The target was an SRPBCC family protein from Actinomycetes.

Target sequence: MSKIERSVIVDRPIGEVFEFIHDPTKDALWQTTIVESKLLTEGPIRAGSQIQEVRRFLGLRVELSYELTEYEPPRRSSVKALSGPFPFSGSYILEPLERATRFTITGDIEAHGFFKLAEPVFARIAARELETNLGHLKDLLEAQEAEGGGE

Starting binder sequence: DEIEEIINKLKAFAKNIPEKTPEEKKKFAELIAKFLKKHGDPEYADKLEKLMKTADYDSPKVDMEMKFFLLFLVYELEN

None of these binders was made or assayed; all structures and effects on binding are computed predictions.

## Trial 1: Y57I and F69I

The binder with Y57I and F69I was predicted to bind far more weakly than the reference, meaning the best design so far, here the starting binder. Its loop residue Tyr57 and helix 4 residue Phe69 had both rested against target Phe114, with Phe69 also reaching Leu117. With isoleucine replacing both rings, no reliable binding arrangement emerged, and the paired edits could not be judged separately.

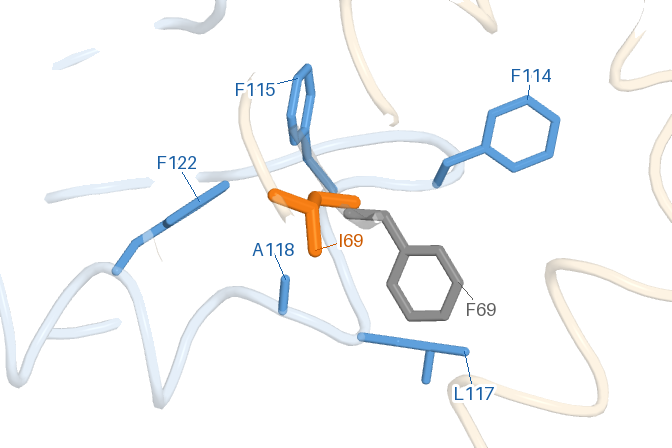
F69I near target Phe114, Phe115, Leu117, Ala118 and Phe122, with the old side chain in gray, the new one in orange and target residues in blue. Here and below, any dashes link polar atoms that lie close in one sampled model; the text counts only contacts that most of the models share.

## Trial 2: M66Y and F69V

For M66Y with F69V, predicted binding was sharply down. Binder Met66 and Phe69, both in helix 4, had touched target Phe114, but the variant could not be placed with confidence. Tyrosine might have crowded that ring, or valine might have left it uncovered.

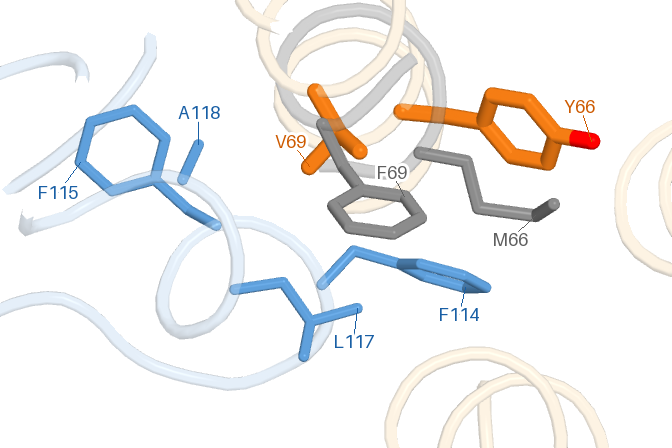
F69V and M66Y near target Phe114, Phe115, Leu117 and Ala118.

## Trial 3: Y44P and Y57Q

With Y44P and Y57Q in place, modelled binding was weaker than for the reference. Binder Tyr44, in helix 3, had lain against target Leu117 and hydrogen-bonded to its backbone, while binder Tyr57 had met target Phe114. The variant's position was uncertain. Proline cannot supply that hydrogen bond and tends to disturb helices, and glutamine offers less nonpolar surface, so either edit could have contributed.

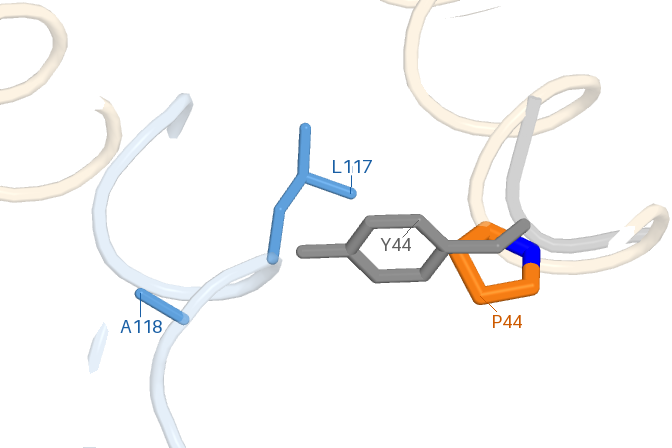
Y44P near target Leu117 and Ala118.

## Trial 4: L51A

The binder with L51A was predicted to underperform the reference. Leu51, in helix 3, had covered target Gly113, Phe114 and Leu117, whereas alanine made no persistent contact. Binder Met52 came against target Phe114, and binder Glu65 lost touch with Gly113. A methyl group was probably too short to cover this patch.

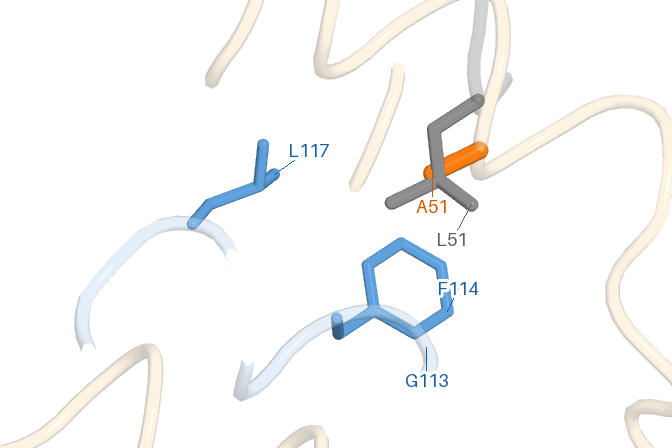
L51A near target Gly113, Phe114 and Leu117.

## Trial 5: L51Q

For L51Q, predicted binding was flat, and the reference was retained. Glutamine kept leucine's contacts with target Gly113 and Phe114 but not with Leu117. This suggested that the Leu117 contact was dispensable here and that a polar side chain of similar length could serve.

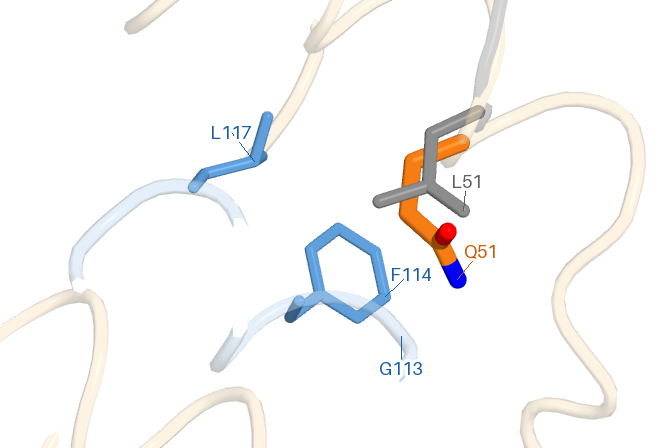
L51Q near target Gly113, Phe114 and Leu117.

## Trial 6: E65K

With E65K in place, computed binding was much weaker than for the reference. Binder Glu65, in helix 4, had contacted target Gly113, Phe114 and Phe115 and hydrogen-bonded to the Phe114 backbone. Lysine gave no dependable model of the complex. A carboxylate suits the free backbone NH groups at the start of a helix, as around Phe114, whereas a positive charge would probably be unwelcome there.

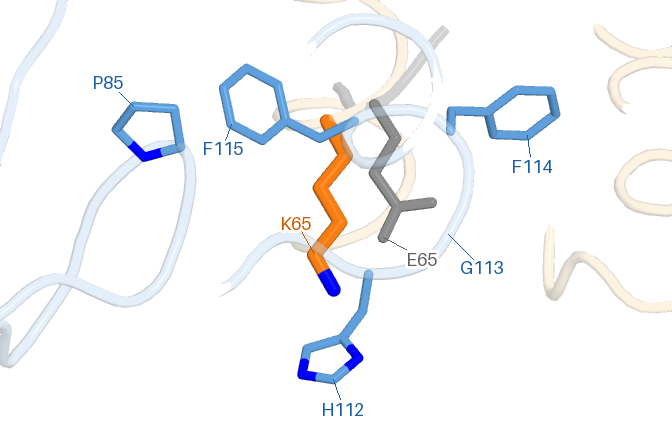
E65K near target Pro85, His112, Gly113, Phe114 and Phe115.

## Trial 7: F69I

The binder with F69I alone was predicted to fall far short of the reference. Phe69 had spanned target Phe114 and Leu117, and isoleucine left the binding arrangement unresolved. This edit was therefore enough to produce a loss like that in trial 1. Hydrophobicity alone seemed insufficient without the reach and flat face of the ring.

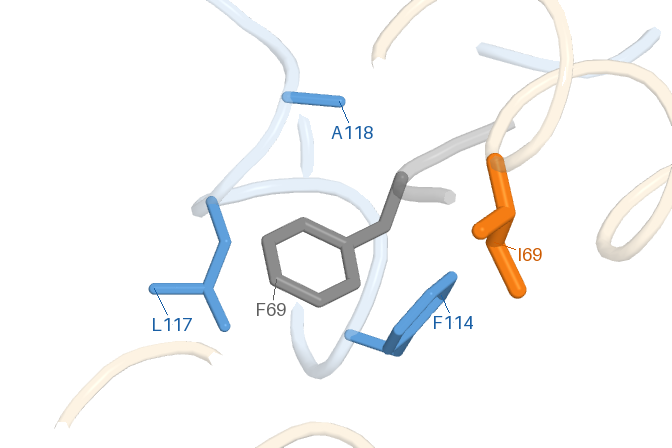
F69I near target Phe114, Leu117 and Ala118.

## Trial 8: F72I

For F72I, predicted binding was sharply up, and this design became the reference. Binder Phe72, in helix 4, had sat between target Phe57 and Leu58 on one side and the helical residues Phe115, Ala118, Val121, Phe122 and Ile125 on the other. Isoleucine kept these contacts except for Leu58 and Ile125. The contacts did not explain the gain, although a smaller aliphatic side chain may have fitted more easily among the target's rings.

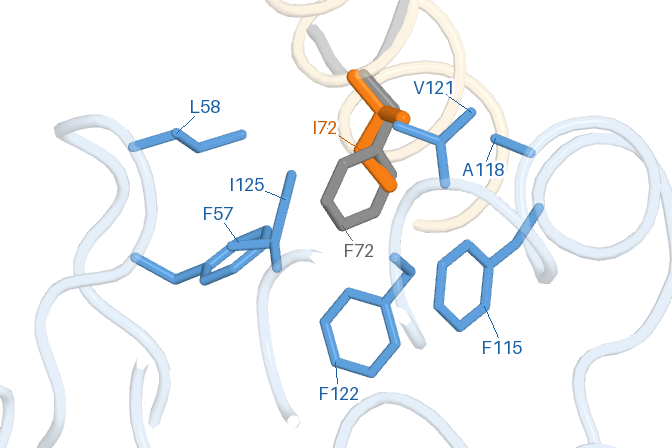
F72I near target Phe57, Leu58, Phe115, Ala118, Val121, Phe122 and Ile125.

## Trial 9: F69V

With F69V in place, modelled binding was far weaker than for the new reference. Where Phe69 had touched target Phe114 and Leu117, valine yielded no trustworthy complex. Like isoleucine, it is short and branched close to the backbone, and probably could not fill the ring's place.

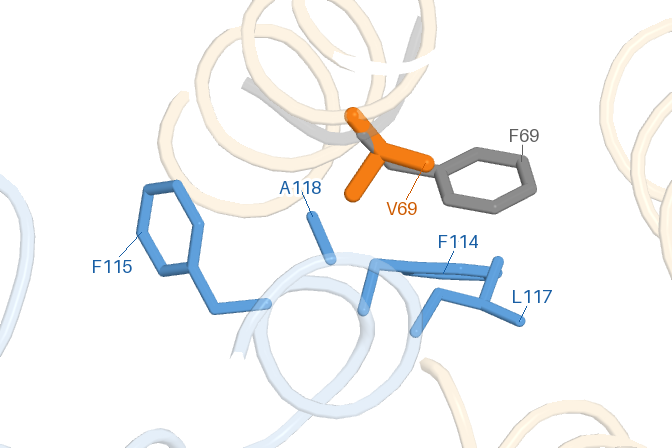
F69V near target Phe114, Phe115, Leu117 and Ala118.

## Trial 10: L51E

The binder with L51E was predicted to match the reference, and the edit was not kept. Like glutamine, glutamate stayed against target Gly113 and Phe114 while giving up Leu117. A negative charge thus appeared tolerable near the start of the target helix.

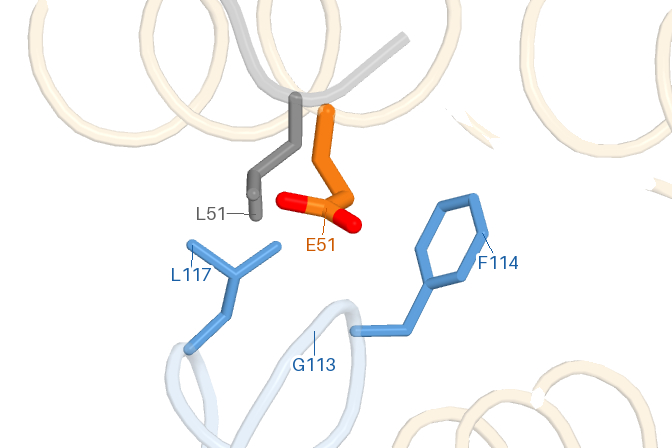
L51E near target Gly113, Phe114 and Leu117.

## Trial 11: L51K

For L51K, predicted binding was steeply down. Lysine also kept target Gly113 and Phe114 and lost Leu117, so contacts did not distinguish it from glutamine or glutamate. One possible cause, consistent with E65K, was positive charge near the beginning of the target helix.

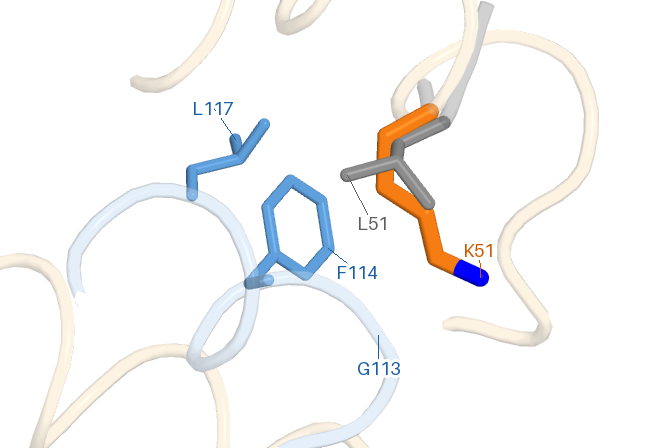
L51K near target Gly113, Phe114 and Leu117.

## Trial 12: A29I and I72L

With A29I and I72L in place, computed binding was stronger than for the reference, and both edits were carried forward. Binder Ala29, in helix 2, had made no lasting target contact, whereas isoleucine reached target Phe114. Leu72 kept the contacts of Ile72 and regained target Leu58, which binder Tyr75 ceased to touch. Added nonpolar coverage of Phe114 or a better fit at position 72 could have helped, but neither edit was tested alone.

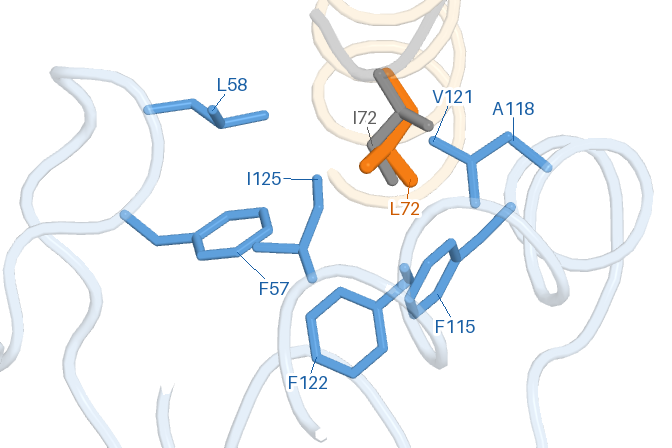
I72L near target Phe57, Leu58, Phe115, Ala118, Val121, Phe122 and Ile125.

## Trial 13: E76Y

The binder with E76Y was predicted to perform about as well as the reference, which remained unchanged. Glu76, in helix 4, had touched target Val121 and formed a salt bridge with Arg124. Tyrosine kept only the Val121 contact, and binder Phe68 lost touch with target Val62. The salt bridge apparently contributed little, or the ring compensated for it.

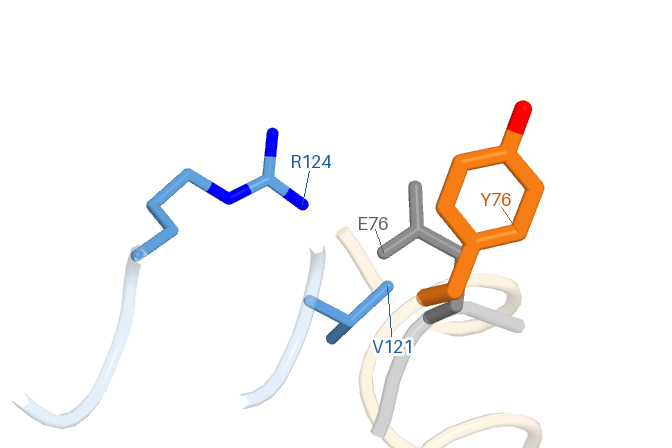
E76Y near target Val121 and Arg124.

## Trial 14: E76D

For E76D, predicted binding was level with the reference, and Glu76 was retained. The shorter aspartate preserved both the contact with target Val121 and the salt bridge to Arg124, while binder Phe68 again lost target Val62. Position 76 seemed permissive in both length and charge.

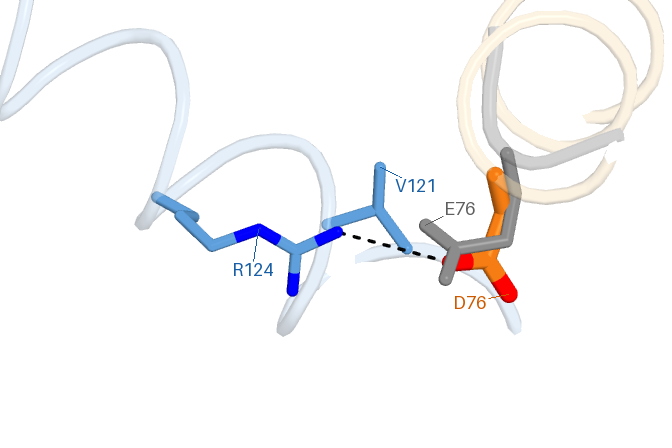
E76D near target Val121 and Arg124.

## Trial 15: M64Y and M66W

With M64Y and M66W in place, modelled binding was much weaker than for the reference. In helix 4, Tyr64 kept methionine's contact with target Pro85 and added Leu60, while Trp66 stayed against target Phe114. Binder Phe69 also reached target Ala118. These added contacts did not account for the loss. Rigid rings may have strained a fit suited to flexible methionines, but neither edit could be singled out.

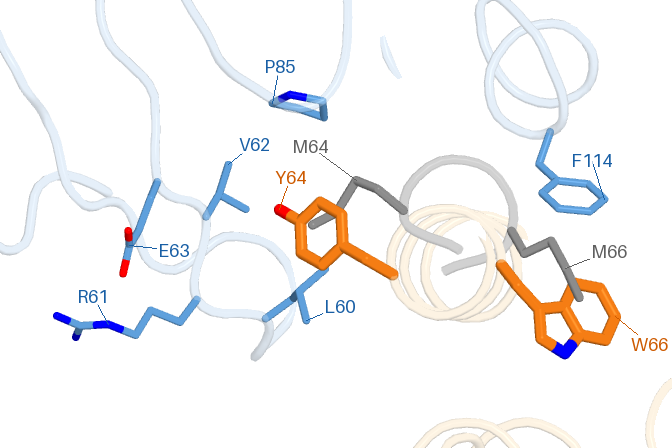
M64Y and M66W near target Leu60, Arg61, Val62, Glu63, Pro85 and Phe114.

## Trial 16: K67E and F69L

The binder with K67E and F69L was predicted to bind less well than the reference. In helix 4, Glu67 touched target Leu60 as lysine had, while Leu69 kept Phe114 but lost Leu117. Binder Glu65 gained a hydrogen bond to the target Phe114 backbone, present at the start but absent from the reference, and binder Tyr75 lost target Val121. Leucine's shorter reach was a plausible cause, given the other edits at position 69, but the charge reversal may also have mattered.

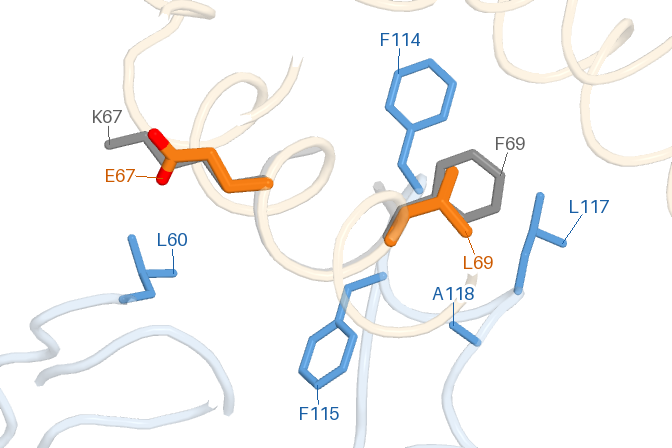
F69L and K67E near target Leu60, Phe114, Phe115, Leu117 and Ala118.

## Trial 17: M66I

For M66I, predicted binding was essentially unchanged, and the reference was retained. Isoleucine touched target Phe114 as methionine had, and binder Glu65 again recovered its hydrogen bond to that residue's backbone. A nonpolar side chain of similar size appeared sufficient here.

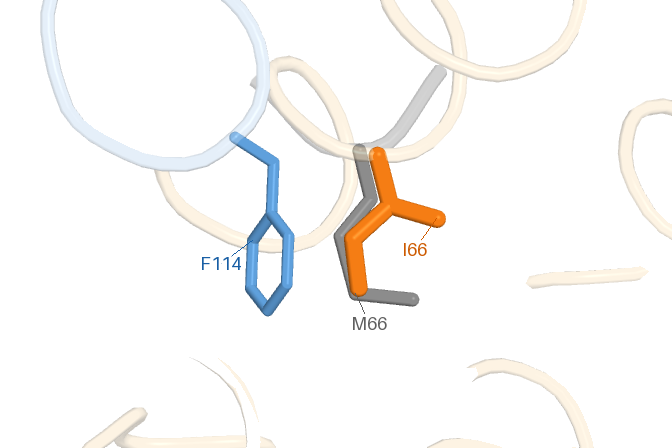
M66I near target Phe114.

## Final design and target preferences

The best design came from trial 12 and differed from the start by A29I and F72L. It was predicted to bind far more strongly than the starting binder, with a confidently modelled interface.

Final binder sequence: DEIEEIINKLKAFAKNIPEKTPEEKKKFIELIAKFLKKHGDPEYADKLEKLMKTADYDSPKVDMEMKFFLLLLVYELEN

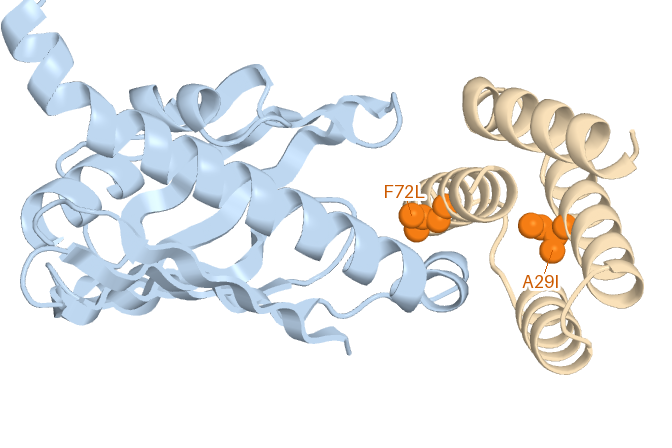
The final complex, with the target in pale blue, the binder in pale orange and side chains that differ from the start as orange spheres.

The predictions favored a largely nonpolar surface enclosing target Phe114 and neighboring Leu117. Binder Ile29, Leu48, Leu51, Ala55, Tyr57, Val62, Met66 and Phe69 surrounded Phe114, while Tyr44 hydrogen-bonded to the Leu117 backbone. Phenylalanine was preferred at position 69, where isoleucine and valine each caused large predicted losses. Position 51 accepted leucine, glutamine or glutamate, and position 66 accepted methionine or isoleucine. Glutamate was strongly favored over lysine at position 65, although its backbone hydrogen bond was absent from the final model.

At the adjoining hydrophobic patch, around target Phe57, Phe115, Ala118 and Phe122, the predictions favored a medium-sized aliphatic residue over phenylalanine at binder position 72. Isoleucine gave the clearest gain, and leucine accompanied a further one alongside Ile29. Binder Phe68, Leu71 and Tyr75 extended this surface but were never varied. Position 76 did not appear to need its salt bridge with target Arg124.

The predictions argued against alanine at binder position 51, lysine at 51 or 65, and small branched residues at 69. Large rings at 64 and 66 and replacements of Tyr44 or Tyr57 were also disfavored, though only in paired edits that left their individual effects unknown.